Interviewer: The target is the bacterial F0F1 ATP synthase subunit epsilon: MSDFFDLTIYSPEDIIFNNQAVELNATNSVGDFGILPGHTFFSSNIISCNLTFKSKEGTLKKYKVGPGLISVKSDKVIVVLETAENINI

The starting nanobody, numbered sequentially along its chain, is: QVQLVESGGGLVQPRGSLRLSCAASGFTGIIFFMSWYRQAPGKEREMVSTIMPIGDKTNYSDSVKGRFTISRDNAKNTVYLHMNSLKPEDTAVYYCNARAEGENPWGQGTQVTVSS

Predicted complex (target, then binder):
Amino acid sequence: MSDFFDLTIYSPEDIIFNNQAVELNATNSVGDFGILPGHTFFSSNIISCNLTFKSKEGTLKKYKVGPGLISVKSDKVIVVLETAENINI
Amino acid sequence: QVQLVESGGGLVQPRGSLRLSCAASGFTGIIFFMSWYRQAPGKEREMVSTIMPIGDKTNYSDSVKGRFTISRDNAKNTVYLHMNSLKPEDTAVYYCNARAEGENPWGQGTQVTVSS
Repeated sequence: MSDFFDLTIYSPEDIIFNNQAVELNATNSVGDFGILPGHTFFSSNIISCNLTFKSKEGTLKKYKVGPGLISVKSDKVIVVLETAENINI
Repeated sequence: QVQLVESGGGLVQPRGSLRLSCAASGFTGIIFFMSWYRQAPGKEREMVSTIMPIGDKTNYSDSVKGRFTISRDNAKNTVYLHMNSLKPEDTAVYYCNARAEGENPWGQGTQVTVSS
């Protein structure tokens, strides 16, 4: 298994994150899902939810997000979000 | 060389209509968002409307909801802003923006003027 995946998170105005990560969790129309390094190919919608991810340094990031999309291929994860608001504690 | 070209601006009377177009070219990757922004003299640029071509999802600022409609023609890589019930406060330069993988270009803008 790879130790990390590449994570890029886009909003219309910004690149919210563009680095390596060790996990991501979000919600689609079916339920909650998680991405770890070595995840199989996966494409899905994202509904309005709390999206979290952990950077390669172990920092937890938490965002309140509007609808979007996720694509997972070969340890490259791309997330596009209509809105994102940082809600880290 | 990625490029966005706006057209369709002009002078229109209150309660009139206009259709803006934004033609995209030169993109090698997927375009995640196409958006219209506007900037009136002395004001900050503000979002008007956004569309995600994949999934066909749209969003509008409160000031234009119910009056403006964003749409797309993926075959032409073109996004439209249908503006109805125009008001003097809609007067601004309207800019097209795209967010693609590694690219975030802006158009040069098209002037919309609403006056009696």

Designer: All structures and binding changes here are computed rather than measured, reflecting how a structure prediction model rates each variant's interface.

Interviewer: What does F32→W do in the nanobody's CDR1?

Designer: It ranks worse. F32 rests against target Y10, I78 and V80, whereas the tryptophan variant has no reliable predicted placement. The larger ring may fit that hydrophobic patch poorly.

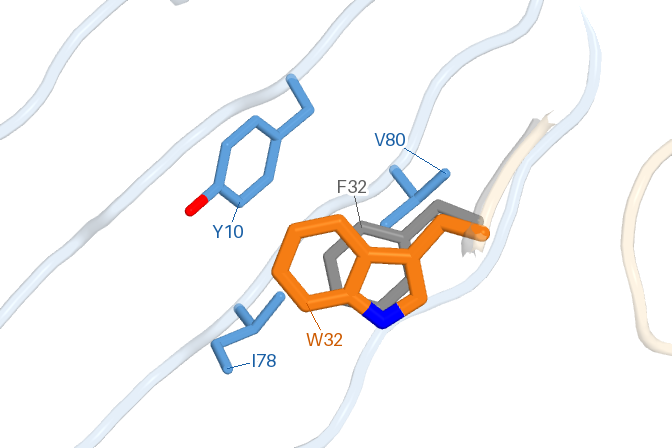
F32→W beside target Y10, I78 and V80, with the old side chain gray, the new one orange and the target blue. Throughout, dashed lines are the polar contacts of just the one model drawn; a bond that most other predictions lack is treated as absent in the text.

Interviewer: And N59→R, in CDR2?

Designer: This candidate is expected to be a far stronger binder and becomes the parent sequence. Asparagine only grazes target E82. Arginine forms a salt bridge with target E13, hydrogen-bonds to the E82 backbone and lies against T83. Its reach and positive charge probably suit this acidic area.

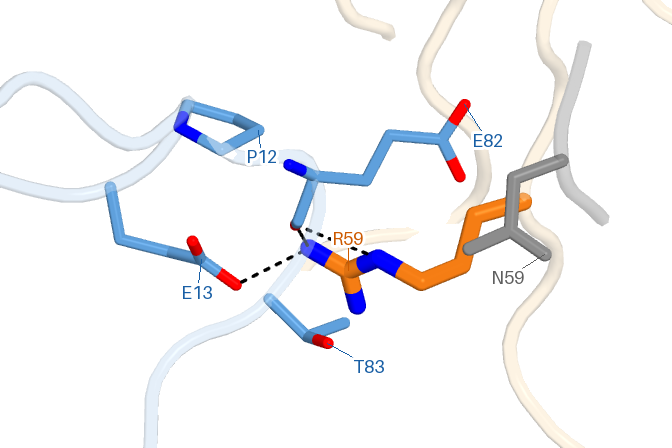
N59→R with target P12, E13, E82 and T83.

Interviewer: What about A100→Y in CDR3?

Designer: It ranks far worse, so alanine stays. A100 just brushes target Y10, and with tyrosine the model cannot settle on a complex. Room may be limited here.

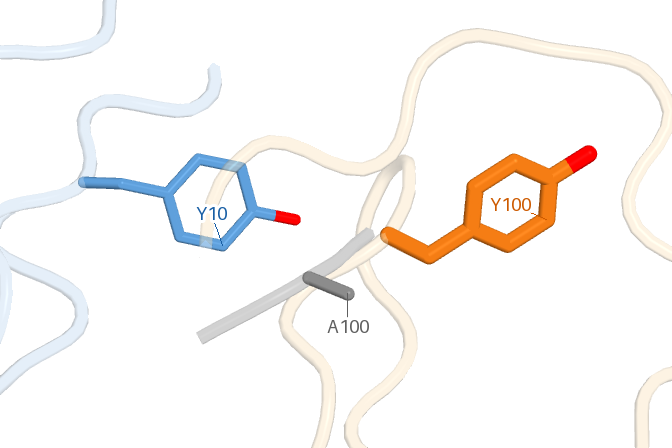
A100→Y near target Y10.

Interviewer: How does M52→F fare in CDR2?

Designer: The substitution is expected to reduce affinity. Methionine contacts target L69, while phenylalanine meets V80 and E82 instead. Binder F33 also loses target E82, and framework M47 loses target E13, so the rigid ring may disturb the surrounding fit.

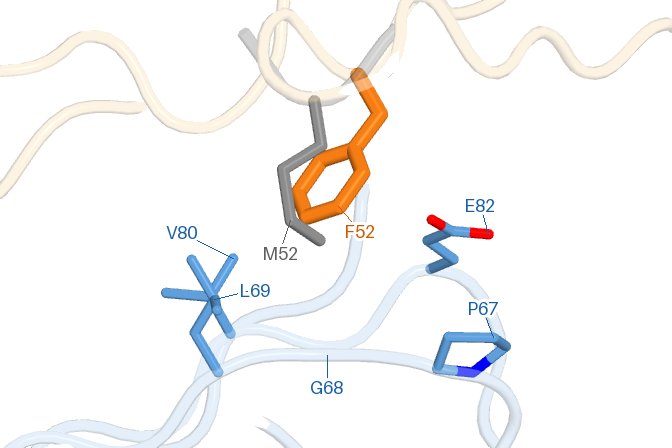
M52→F among target L69, V80 and E82.

Interviewer: Suppose CDR3 takes R99→I.

Designer: That candidate ranks worse. Arginine lies along target Y10 and D14 and hydrogen-bonds to the backbone of S11, P12 and E13. Isoleucine touches Y10, P12 and D14, but its side chain cannot make those bonds. Binder K57 gains a salt bridge with target E82, apparently without making up the difference.

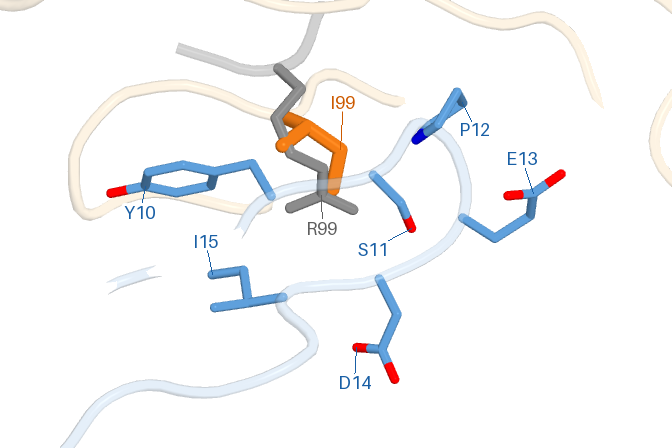
R99→I along target Y10 through I15.

Interviewer: What happens with F33→L/M52→R/R99→N/A100→S?

Designer: It is expected to be a far weaker binder, and no dependable complex emerges. In the parent sequence, F33 in CDR1 spans target Y10 to P12 and V80 to E82. Losing that ring could be costly, but its effect cannot be separated from the other substitutions.

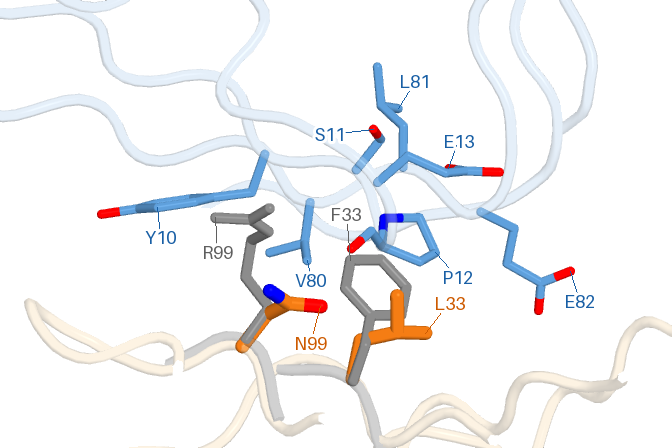
R99→N and F33→L laid onto the earlier pose, near target Y10, P12 and V80.

Interviewer: And R99→M?

Designer: This one ranks better and becomes the parent sequence. Methionine gives up arginine's backbone hydrogen bonds, keeps target Y10 and D14, and reaches I15. Binder M52 gains target V80, and binder K57 pairs with target E82. Isoleucine also loses those bonds and gains that pairing, so the advantage may lie in a flexible, unbranched chain reaching I15.

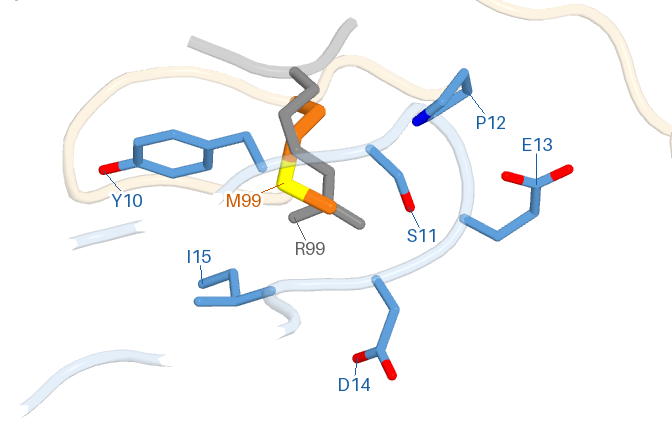
R99→M with target Y10, D14 and I15.

Interviewer: Back in CDR1, what does F32→Y do?

Designer: It ranks about the same, and phenylalanine stays. Tyrosine keeps target Y10 and V80 but not I78, while binder K57 and R59 lose their polar bonds to target E82. A ring of similar size seems tolerated.

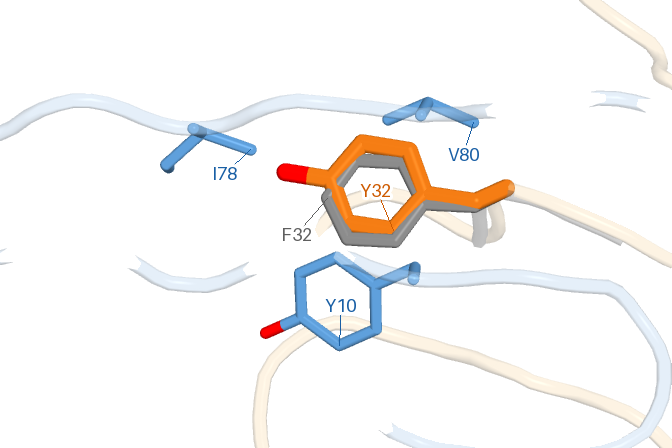
F32→Y beside target Y10, I78 and V80.

Interviewer: How about F33→N/T50→G/R59→I/M99→N?

Designer: A large reduction in affinity is expected, with no trustworthy binding geometry. The candidate removes F33's ring, T50's contact with target P12, R59's charge beside target E13 and M99's hydrophobic reach to target I15. Any of these could matter.

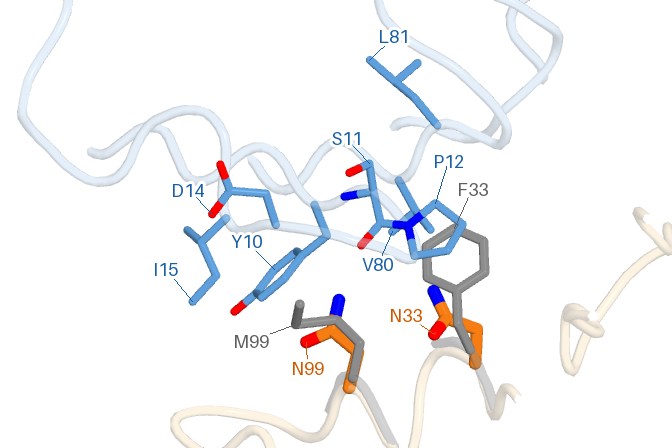
M99→N and F33→N laid onto the earlier pose, near target Y10, P12, I15 and V80.

Interviewer: What does M52→F do now that the parent sequence carries M99?

Designer: It ranks far worse. Methionine covers target L69 and V80, and the ring abandons both for P12 and E82. Binder F33 again loses target E82, and binder M47 loses target P12 and E13. In this setting, phenylalanine seems unable to occupy methionine's hydrophobic site.

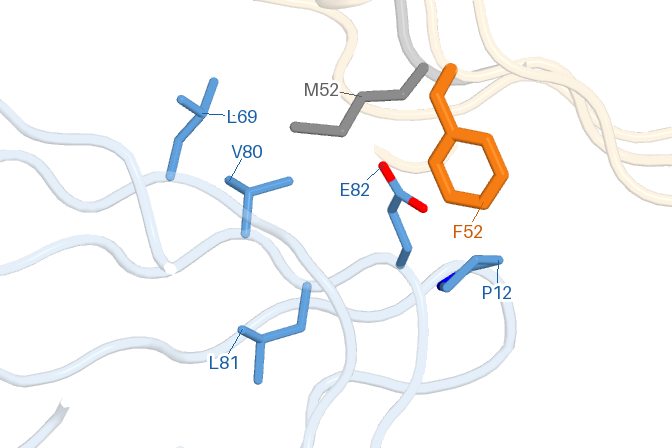
M52→F with target P12, L69, V80 and E82.

Interviewer: Take S35→T/T50→I/N97→S/A100→L, spread over all three CDRs.

Designer: That is expected to be a much weaker binder. T35 and I50 stay by target P12, S97 slips away from it, and L100 only skims target Y10. Binder M47 and M52 lose some contacts, but binder R59 gains a salt bridge to target E82 and the binder's G102 backbone bonds to target Y10. These mixed shifts do not explain so large a drop.

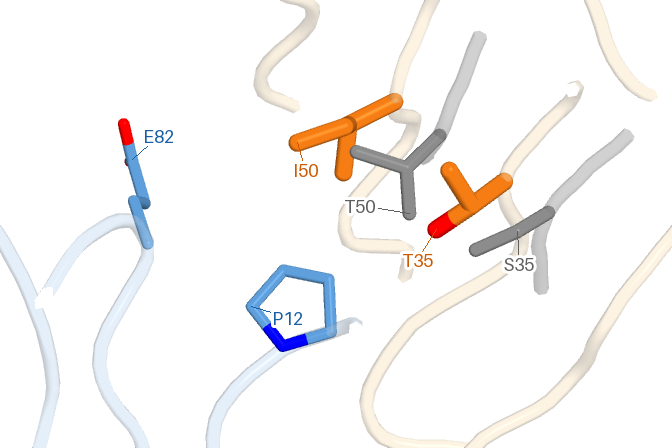
T50→I and S35→T near target P12 and E82.

Interviewer: And M52→S/K57→I/R59→K/N97→K?

Designer: It ranks far worse, and the nanobody docks differently. S52 loses target L69 and V80, while I57 trades the salt bridge with target E82 for contact with S43, S44 and L69. K59 pairs with target E82 instead of E13, and K97 remains marginal at target P12. No single substitution can be blamed.

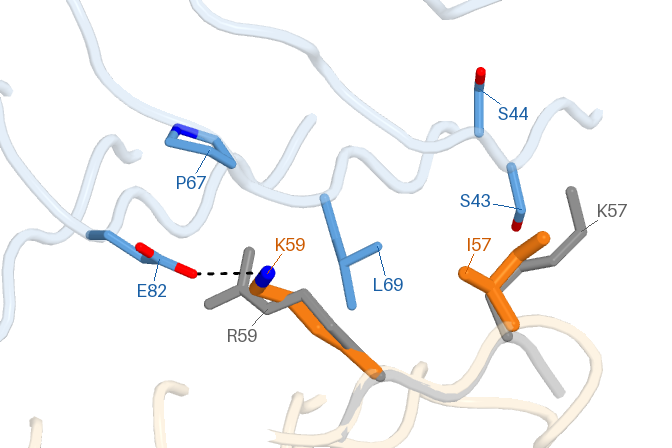
R59→K and K57→I near target S43, S44, L69 and E82, with the old binder laid onto the new pose.

Interviewer: What about N97→D alone, in CDR3?

Designer: It is expected to reduce affinity sharply, leaving the binding mode uncertain. N97 hardly meets target P12, so direct contacts explain little. A negative charge may be unwelcome near target E13 and D14.

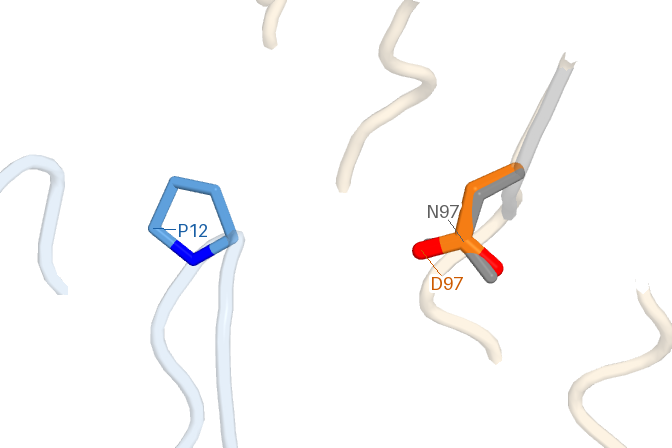
N97→D laid onto the earlier pose, near target P12.

Interviewer: How does F32→L/S35→R/E101→S/G102→F come out?

Designer: It ranks far worse, without a credible docked structure. It removes F32's ring and E101's salt bridge to target K76, and adds bulk where small residues skirt target P12 and Y10. Lost contacts and crowding are both plausible causes.

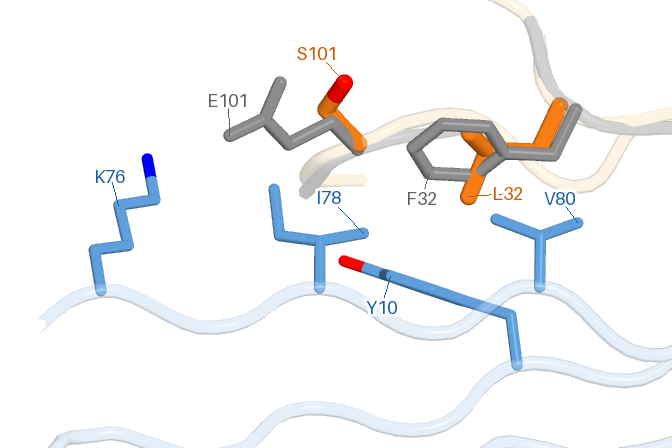
F32→L and E101→S laid onto the earlier pose, near target Y10, K76, I78 and V80.

Interviewer: And E101→I by itself, in CDR3?

Designer: A far weaker binder is expected. Glutamate pairs with target K76, whereas isoleucine makes only glancing contact with Y10 and I78. Binder M47, I54 and K57 also lose interactions, suggesting that this charge pair helps steady the whole interface.

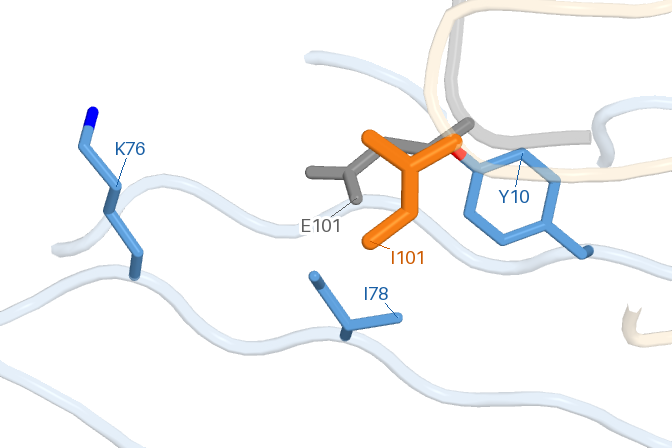
E101→I with target Y10, K76 and I78.

Interviewer: What about S35→N/M52→F/G55→I/K57→R?

Designer: The combination is expected to enhance affinity and becomes the parent sequence. N35 hydrogen-bonds to the backbone of target P12, which serine only grazes. F52 retains target L69 and V80 and adds G68 and E82. I55 meets target P67 and L69, where glycine has no steady contact, and R57 keeps the salt bridge to target E82 while adding P67. Binder M47 loses its contacts. Since M52→F alone ranks worse, its new neighbors may help seat the ring, though no substitution can be credited individually.

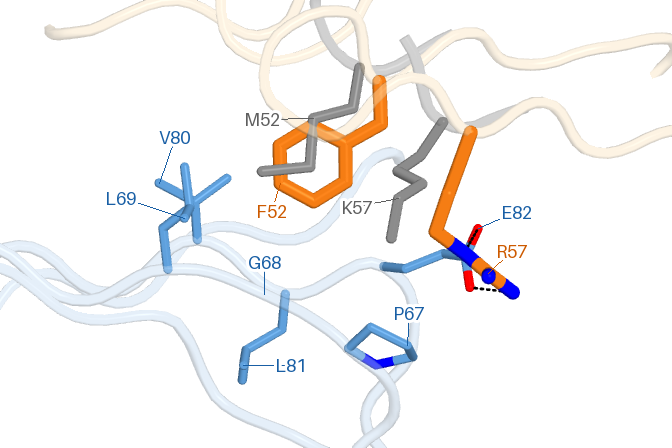
M52→F and K57→R among target P67, G68, L69, V80 and E82.

Interviewer: How does F32→L fare on this parent sequence?

Designer: It ranks worse. Leucine touches target Y10 and V80 just as phenylalanine does, but binder E101 loses its salt bridge to target K76. The ring may help position CDR3.

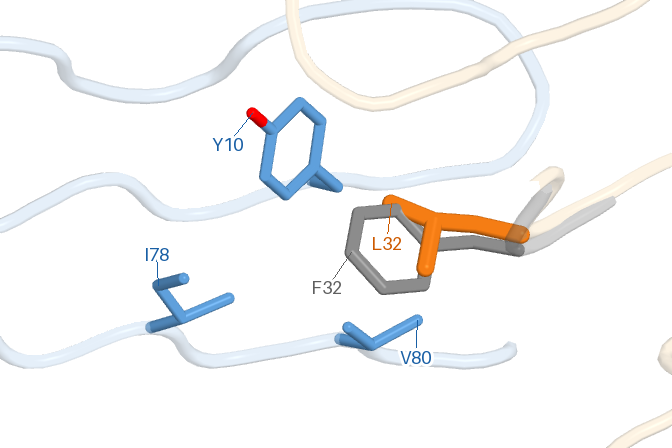
F32→L beside target Y10, I78 and V80.

Interviewer: And F32→L/F33→T/N35→I/R57→I?

Designer: This is expected to be a far weaker binder, with no convincing placement. Both CDR1 rings disappear, along with N35's hydrogen bond to target P12 and R57's salt bridge to target E82. The drop exceeds that of F32→L alone, so the other substitutions probably add to it.

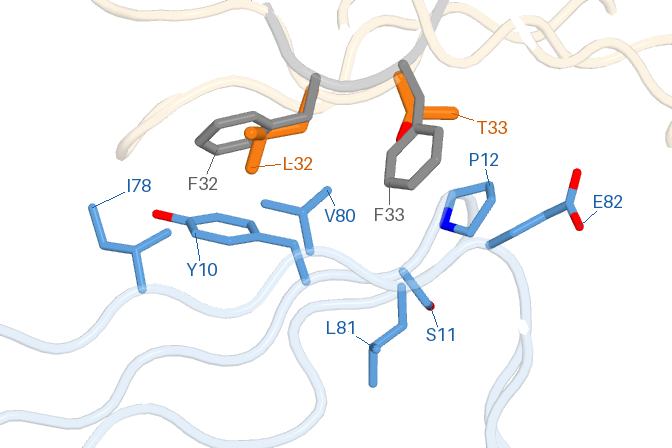
F33→T and F32→L laid onto the earlier pose, near target Y10, P12, V80 and E82.

Interviewer: Which design is best overall?

Designer: The one carrying S35→N/M52→F/G55→I/K57→R/N59→R/R99→M, which ranks far better than the start and has a confidently predicted interface.

Its sequence is: QVQLVESGGGLVQPRGSLRLSCAASGFTGIIFFMNWYRQAPGKEREMVSTIFPIIDRTRYSDSVKGRFTISRDNAKNTVYLHMNSLKPEDTAVYYCNAMAEGENPWGQGTQVTVSS

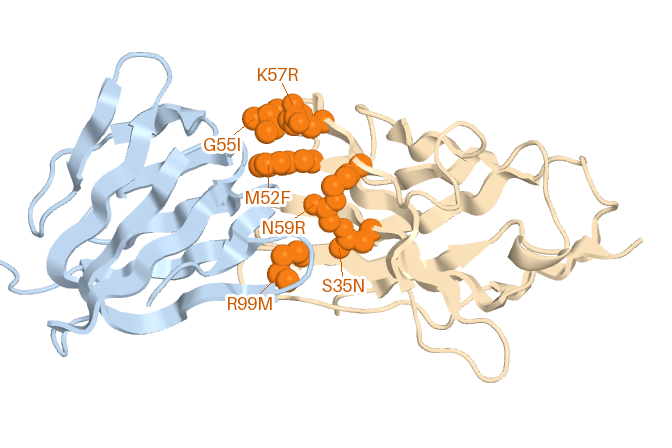
The final complex, with the target pale blue, the binder pale orange and side chains that differ from the start as orange spheres.

Interviewer: What does this target want from a binder?

Designer: The predictions favor hydrophobic cover flanked by matched charges. On the binder, position 32 suits phenylalanine or tyrosine over target Y10 and V80, and 99 suits methionine reaching target I15. F33 contacts both target strands, though it is never changed alone. The charge pairs with the clearest support are binder R59 with target E13 and binder E101 with target K76.

Binder F52, I55 and R57 cover target P67 to L69 and E82, with I54 alongside, while binder N35 bonds to the backbone of target P12. Those four substitutions are supported only as a set.

The predictions disfavor, on the binder, tryptophan or leucine at 32, aspartate at 97, isoleucine at 99 or 101, tyrosine at 100, and phenylalanine at 52 without its accompanying substitutions.